Nanobody substitutions against a Thalassovita molybdopterin-binding domain protein

The nanobody covered a modelled surface of strand and loop residues, with aromatic and aliphatic side chains surrounding an aspartate and a lysine, on an oxidoreductase molybdopterin binding domain protein from Thalassovita. All structures and outcomes here were computed, not measured.

Target sequence: MWKSLRRLLVTLLVASAAASGTPAMASEDGTYRIRLTGALARGQTGSISVKELEKLGLQEAEAYNPLEHRSEVYTGVLLQDLVTVLGTNAVQSLTTTAIDHYEIHFEKREWNKFRIMLATRVNGDYIGFEEKGPVRIVFPDFDPNQLEYQEMLPKWMWMITKIEFNK

Starting nanobody: QVQLQESGGGLVQAGGSLRLSCAASGSISSIYSMTWYRQAPGKQREWVATMRDTGSTNYASSVEGRFTLSRDNAKNTVYLQMNSLKPEDTAVYYCNLRTGIWEYWGQGTQVTVSS

Modelled complex:
């Protein structure tokens, strides 16, 4: 039923391509706030908006997404830079939590070894709910022939709502 | 190779109750979480409630205190007990199962709450 219903909805949208405008994406104004906890740098308030994330040092990268089988241009902030700006020097790991309470740990050695991006935009646009926004984790240098990248597949998170900075 | 079957939707008067079921079948290696979402006409899909493999439950503030998750591990089934239903709860309710890197969706079940 869901697959048939989604196919029908997508088909109807395509068939009515003359319909006016697409709906505004939920993160277009950048007001969604991610909770921050743990070993935060002095003066941090315990939440950060998408717009505020983008001020930490935007990167852009074309990346193949192995879970969606396509390449996109992602814009976002590297986890290394996020920790450097928002965390204390004592931070050794992060716990990230998605809206469905999926939790993933990132160790310091991982964000020092891999480019790990907290993506705020796909193809120049903020990320809506249906694209698993407002913030996603991507690995721009993903290589399917490397075992370590295959082991990182569970860490391609979406719909991130909380980041905990752990000592 | 995983199939989700939702059931238990229907028409109910405001203040009434419904119990939704989401039964998972097929080649299930592990379950990380089972989640309910809902989508009202013309609105974005919203998160309702999640049960983790640990048994931990979390609810959206709009439903907390009224909706309760439970599970039957022998049947790979999660239940959503919906009490004190309001017209604002009218939506298609979707079940989602996460096994780690993969997710699976049910086809949805309609809940209509009349005043």
């Amino acid at each position: 039923m869901w697959k048939s219903l989604r196919r029908l909805l997508v088909t109807l949208l395509v068939a009515s391509a003359a319909a006016s405008g697409t709906p505004a994406m939920a993160s277009e104004d950048g007001t969604y706030r991610i909770r921050l906890t743990g070993a935060l740098a002095r003066g941090q308030t315990g939440s950060i908006s998408v717009k505020e994330l983008e001020k930490l040092g935007l990167q852009e990268a074309e990346a193949y997404n192995p879970l969606e089988h396509r390449s996109e241009v992602y814009t976002g902030v590297l986890l290394q830079d996020l920790v450097t700006v928002l965390g204390t020097n004592a931070v050794q790991s992060l716990t990230t939590t998605a809206i469905d309470h999926y939790e993933i740990h990132f160790e310091k050695r991982e964000w020092n070894k891999f480019r790990i991006m907290l993506a705020t935009r796909v193809n120049g646009d903020y990320i809506g709910f249906e694209e698993k926004g407002p913030v996603r984790i991507v690995f721009p240098d993903f290589d399917p022939n490397q075992l370590e990248y295959q082991e990182m597949l569970p860490k391609w998170m979406w719909m991130i709502t909380k980041i905990e900075f752990n000592k | 190779q995983v199939q989700l079957q939702e059931s238990g939707g229907g028409l109910v008067q405001a203040g009434g109750s419904l119990r939704l079921s989401c039964a998972a079948s097929g080649s299930i290696s592990s379950i990380y979480s089972m989640t309910w979402y809902r989508q009202a006409p013309g609105k974005q899909r919203e998160w309702v409630a999640t049960m983790r493999d640990t048994g931990s439950t979390n609810y959206a503030s709009s439903v907390e205190g009224r909706f309760t998750l439970s599970r039957d591990n022998a049947k790979n089934t999660v239940y959503l007990q919906m009490n004190s239903l309001k017209p604002e709860d009218t939506a298609v309710y979707y079940c989602n199962l996460r096994t780690g890197i993969w997710e699976y969706w049910g086809q949805g079940t309609q809940v209509t709450v009349s005043s």

Numbering is sequential along each chain, not by an antibody scheme. All substitutions were in the binder, each set made on the best design so far, called the parent.

Round 1. Once p.Arg52Lys + p.Ile101Ala was introduced, the nanobody became a tighter binder in the prediction. In CDR2, Arg52 had only grazed target His101, whereas Lys52 lay against it and hydrogen-bonded to its backbone. In CDR3, Ile101 had contacted target Leu67, Leu153 and Pro154; the smaller alanine kept only Leu153. The pose shifted, and binder Tyr32 lost its hydrogen bond to the target Glu103 backbone. The new lysine bond may have outweighed these losses, but neither substitution was tested alone. The variant became the parent.

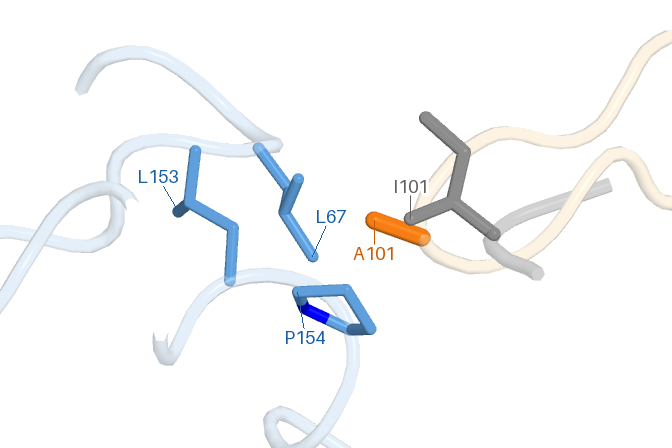
Binder p.Ile101Ala beside target Leu67, Leu153 and Pro154, with the old side chain gray, the new one orange and target residues blue. In every panel, a dashed line is a polar contact in that particular model; the discussion ignores those that don't recur across predictions.

Round 2. Under the p.Tyr32Phe + p.Lys52Leu + p.Arg98Val variant, interaction was predicted to be strongly disfavoured. No reliable pose emerged. In the parent, CDR1 Tyr32 rested on target Tyr102, while CDR3 Arg98 formed a salt bridge with target Asp100 and lay against target Tyr102 and Trp158. Valine could not supply that charge, nor leucine the hydrogen bond of Lys52. The parent was kept.

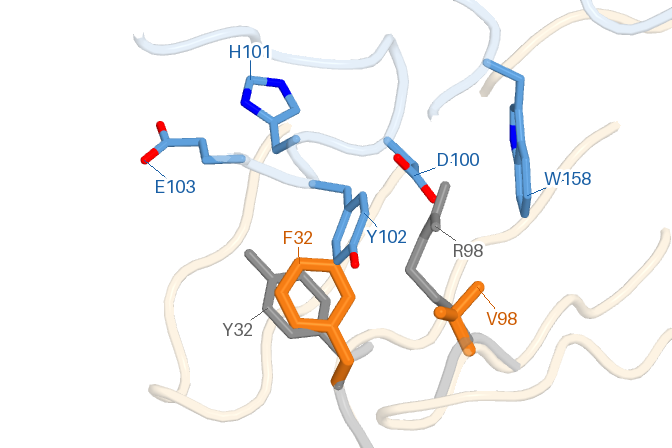
Binder p.Tyr32Phe + p.Arg98Val, laid onto the parent's pose, near target Asp100, Tyr102 and Trp158.

Round 3. On its own, p.Thr35Ser likely favoured complex formation. Both residues at this CDR1 position made only marginal contact with target Asp100, so the contacts did not explain the gain. Removing a methyl group may have allowed the accompanying shift in pose. This variant became the parent.

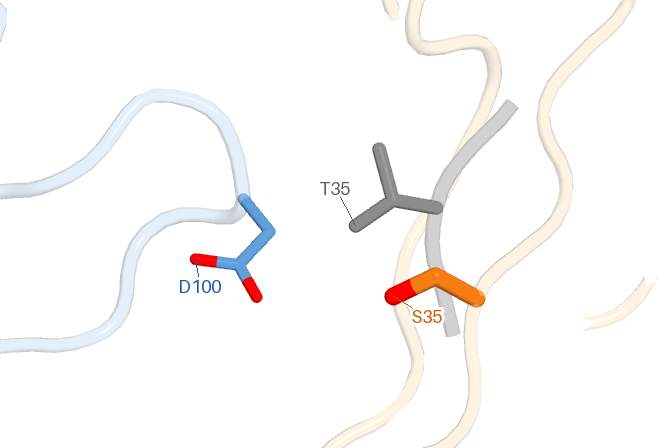
Binder p.Thr35Ser beside target Asp100.

Round 4. With p.Ser33Lys, the binder's predicted hold on the target loosened sharply. CDR1 Ser33 had hardly reached target Asp100. Lysine formed a salt bridge with it and also contacted target His101 and Tyr102, but in a different pose. The long side chain perhaps displaced a better arrangement, in which binder Arg98 already paired with that aspartate. The substitution was dropped.

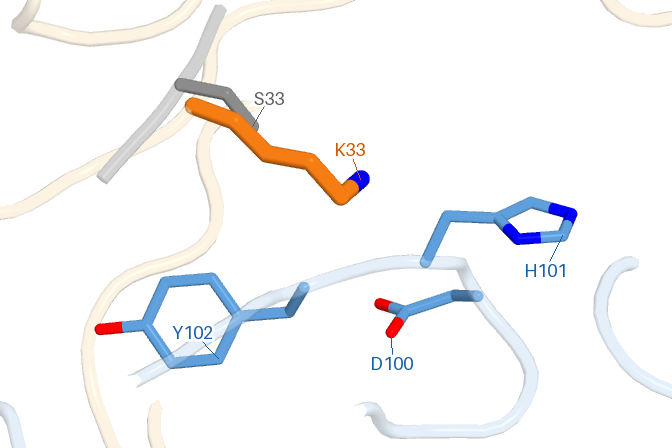
Binder p.Ser33Lys, with the parent laid onto the new pose, beside target Asp100, His101 and Tyr102.

Round 5. Once p.Tyr32Glu was introduced, the nanobody became a much weaker predicted binder. Its placement was uncertain. The substitution removed the ring that had rested on target Tyr102 and brought negative charge toward a stretch already bearing target Asp100 and Glu103; either could have mattered. The parent stood.

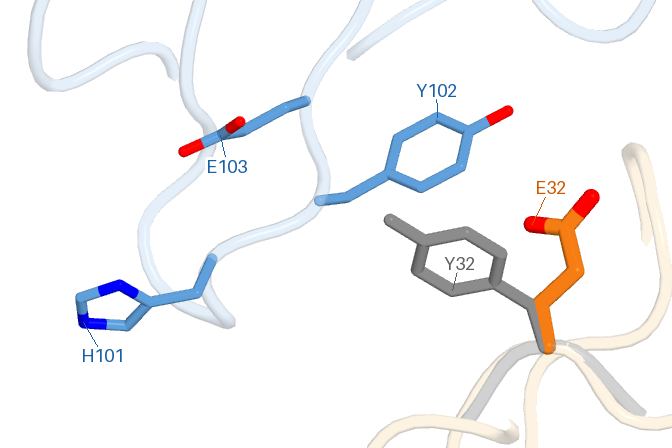
Binder p.Tyr32Glu, laid onto the parent's pose, near target His101, Tyr102 and Glu103.

Round 6. Under the p.Tyr32Met + p.Arg98Met + p.Gly100Trp variant, the modelled interaction was heavily disfavoured. No dependable pose was found. The methionines offered neither the ring of Tyr32 nor the charge of Arg98. CDR3 Gly100 had just brushed target Tyr102 and Trp158, and tryptophan may have been too bulky there. None was carried forward.

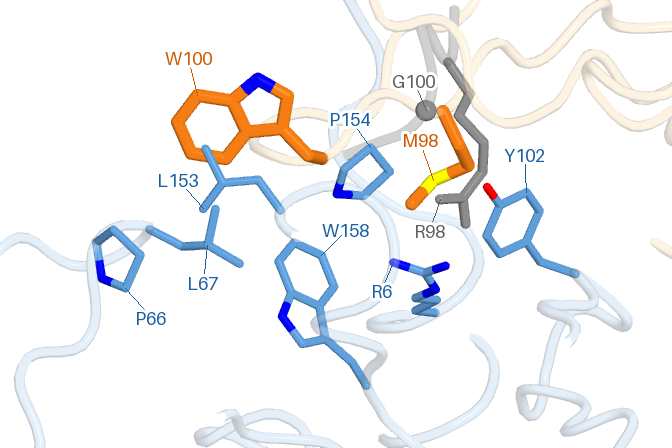
Binder p.Arg98Met + p.Gly100Trp with target residues including Tyr102, Pro154 and Trp158.

Round 7. The set p.Lys52Arg + p.Arg98Lys + p.Gly100Glu likely disfavoured complex formation by a wide margin. The pose was unresolved. Lys98 retained a positive charge but lacked arginine's flat guanidinium group, which suits both carboxylates and aromatic rings. Binder Glu100 added an acid near target Trp158, and position 52 reverted to a residue that had scarcely met target His101. The parent was retained.

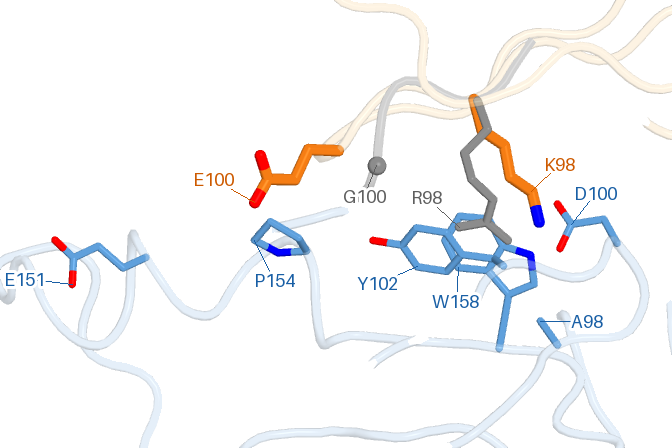
Binder p.Arg98Lys + p.Gly100Glu, laid onto the parent's pose, near target Asp100, Tyr102 and Trp158.

Round 8. With p.Ser35Asn + p.Arg98Trp + p.Gly100Val, the computed hold loosened greatly. No convincing complex formed. Tryptophan could in principle lie against the target's aromatic rings but could not replace the salt bridge to target Asp100. The other two substitutions enlarged small residues at the interface. All three were discarded.

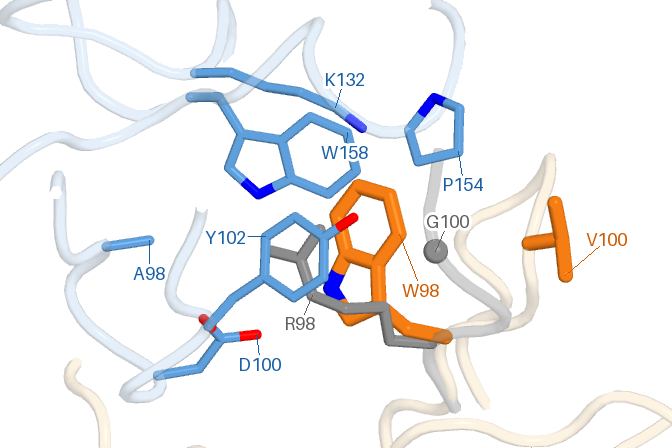
Binder p.Arg98Trp + p.Gly100Val, laid onto the parent's pose, near target Asp100, Tyr102 and Trp158.

Round 9. Once p.Ser33Glu + p.Lys52Gln + p.Arg98Ser was introduced, the nanobody was expected to bind far more weakly. It had no reliable placement. The binder lost the positive residues facing target Asp100 and His101 and gained an acid close to that aspartate, plausibly causing repulsion. The parent stayed.

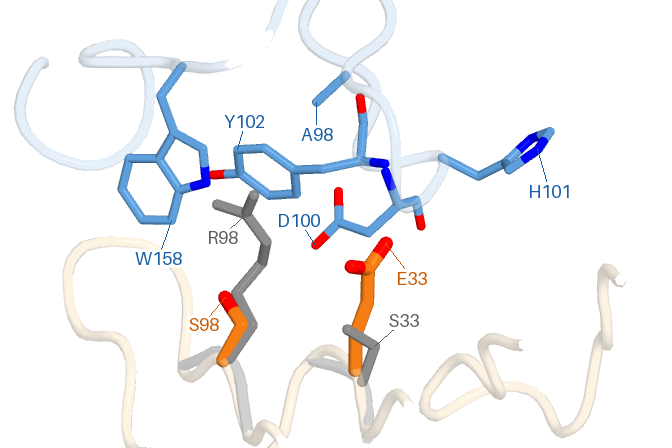
Binder p.Arg98Ser + p.Ser33Glu, laid onto the parent's pose, near target Asp100, His101 and Tyr102.

Round 10. Under the p.Ser56Gly + p.Trp102Phe + p.Glu103Asp variant, interaction was predicted to be favoured. CDR2 position 56 made no persistent contact before or after. In CDR3, Phe102 kept the tryptophan's contact with target Leu67 but not Leu153, and Asp103 preserved both the salt bridge to target Lys132 and contact with target Trp158. The pose shifted: the binder's Ala101 backbone gained a hydrogen bond to target Trp158, and framework Trp105 met target Phe129. The smaller side chains may have let CDR3 settle closer, though no single one could be credited. The variant became the parent.

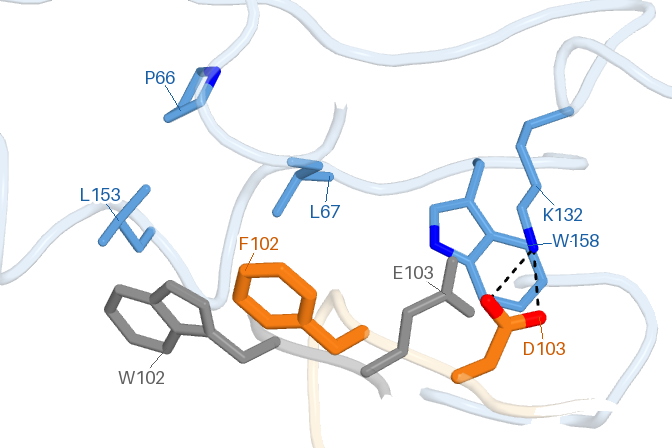
Binder p.Glu103Asp + p.Trp102Phe beside target Leu67, Lys132, Leu153 and Trp158.

Round 11. The pair p.Arg98Lys + p.Phe102Trp likely disfavoured complex formation severely. No trustworthy pose remained. Tryptophan had contacted target Leu67 in earlier parents, so suspicion fell mainly on the loss of arginine's fit against target Asp100, Tyr102 and Trp158. The parent was kept.

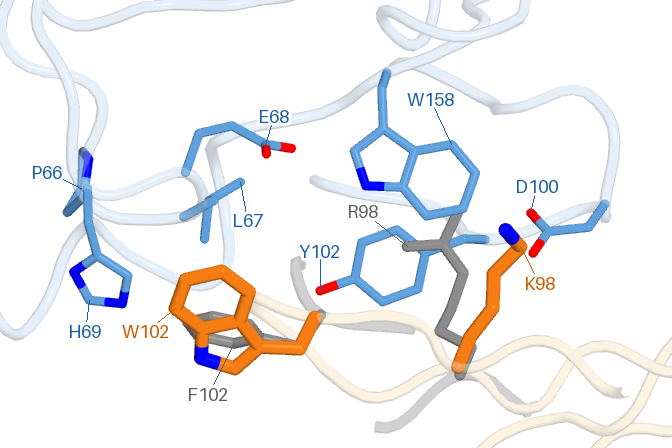
Binder p.Arg98Lys + p.Phe102Trp, laid onto the parent's pose, near target Leu67, Asp100, Tyr102 and Trp158.

Round 12. With p.Thr50Val + p.Arg98Asn + p.Phe102Pro, the predicted hold became far looser. The pose was uncertain. CDR2 Thr50 had contacted target Asp100 and hydrogen-bonded to its backbone; valine has a similar shape but no hydroxyl. Asparagine removed the charge facing the same aspartate, and proline removed the ring on target Leu67. The set was dropped.

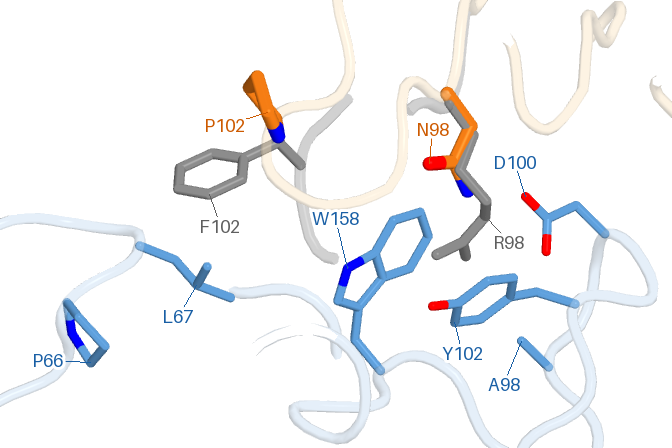
Binder p.Arg98Asn + p.Phe102Pro, laid onto the parent's pose, near target Leu67, Asp100 and Trp158.

Round 13. Once p.Phe102Pro + p.Asp103Glu was introduced, the nanobody became a far weaker binder in the model. Binder Glu103 maintained the contacts with target Lys132 and Trp158, but Pro102 lost target Leu67. As the pose shifted, binder Ala101 gained contact with target Leu153 but lost its backbone bond to Trp158, and binder Trp105 left target Phe129. Earlier parents had tolerated glutamate, so the rigid proline was the likelier cause. The parent stood.

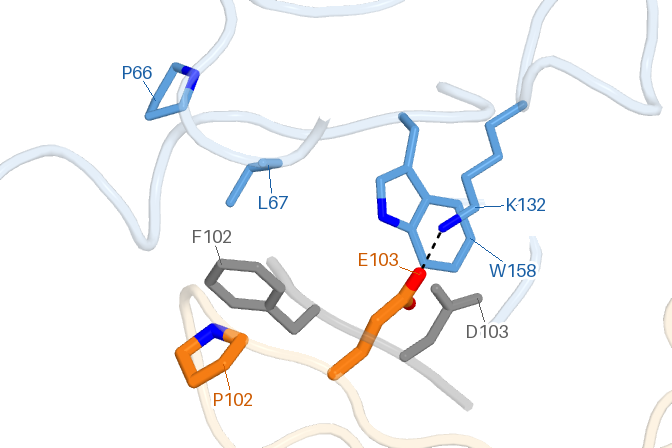
Binder p.Asp103Glu + p.Phe102Pro beside target Leu67, Lys132 and Trp158.

Round 14. Under the p.Asp103Tyr variant, the computed interaction was strongly disfavoured. Tyrosine lay against target Lys132 and Trp158 but formed no salt bridge, and the backbone bond from binder Ala101 to Trp158 disappeared. This lone substitution suggested that packing could not replace the charge pair. It was not kept.

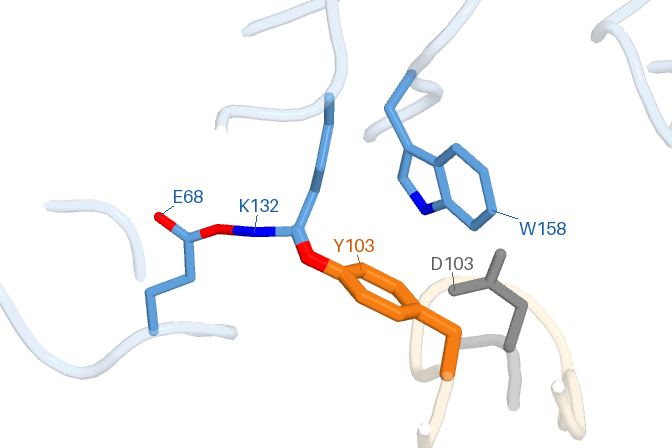
Binder p.Asp103Tyr beside target Glu68, Lys132 and Trp158.

Round 15. The set p.Asn58Ile + p.Gly100Ile + p.Asp103Gly likely disfavoured complex formation to a large degree. No reliable pose was obtained. CDR2 Asn58 had rested on target His101, and binder Gly100 had skimmed target Tyr102. The isoleucines may have crowded those sites, while glycine at 103 removed the partner of target Lys132. The parent was retained.

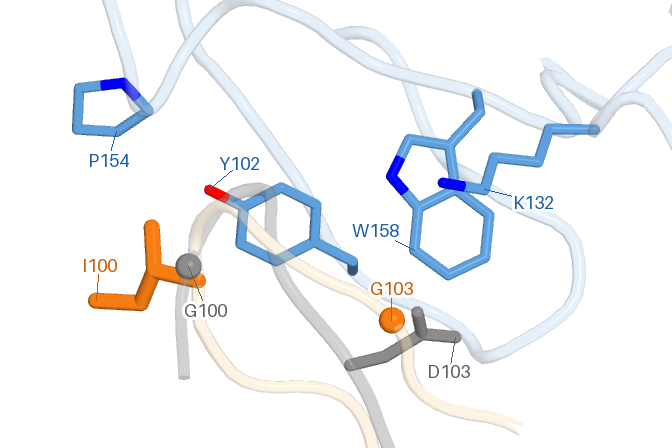
Binder p.Gly100Ile + p.Asp103Gly near target Tyr102, Lys132, Pro154 and Trp158.

The best design came from round 10 and carried p.Thr35Ser + p.Arg52Lys + p.Ser56Gly + p.Ile101Ala + p.Trp102Phe + p.Glu103Asp. It was predicted to bind far better than the start, with a confidently modelled interface.

Final nanobody: QVQLQESGGGLVQAGGSLRLSCAASGSISSIYSMSWYRQAPGKQREWVATMKDTGGTNYASSVEGRFTLSRDNAKNTVYLQMNSLKPEDTAVYYCNLRTGAFDYWGQGTQVTVSS

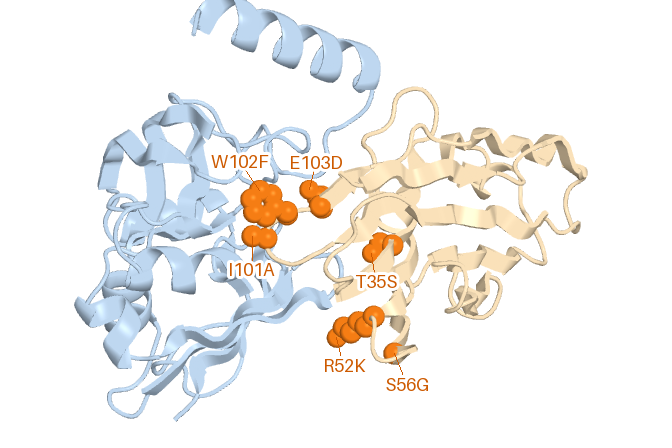
The final complex, with the target pale blue, the binder pale orange and side chains differing from the start as orange spheres.

The predictions favoured two charge pairs: binder Arg98 with target Asp100, and an acid at binder 103 with target Lys132. Every variant lacking Arg98 fared far worse, although each carried other substitutions too. In the best model, binder Thr50 and Lys52 bonded to the backbone of target Asp100 and His101, and binder Ala101 and Phe102 covered target Leu67. Framework Trp47 lay across target residues 99 to 101, while framework Tyr37, Arg45 and Trp105 met target Phe129.

The predictions also favoured keeping binder Tyr32 and serines at 33 and 35. They argued against glutamate at binder 32, lysine at 33 and tyrosine at 103 and, less directly, against proline at 102 or larger residues in place of Gly100.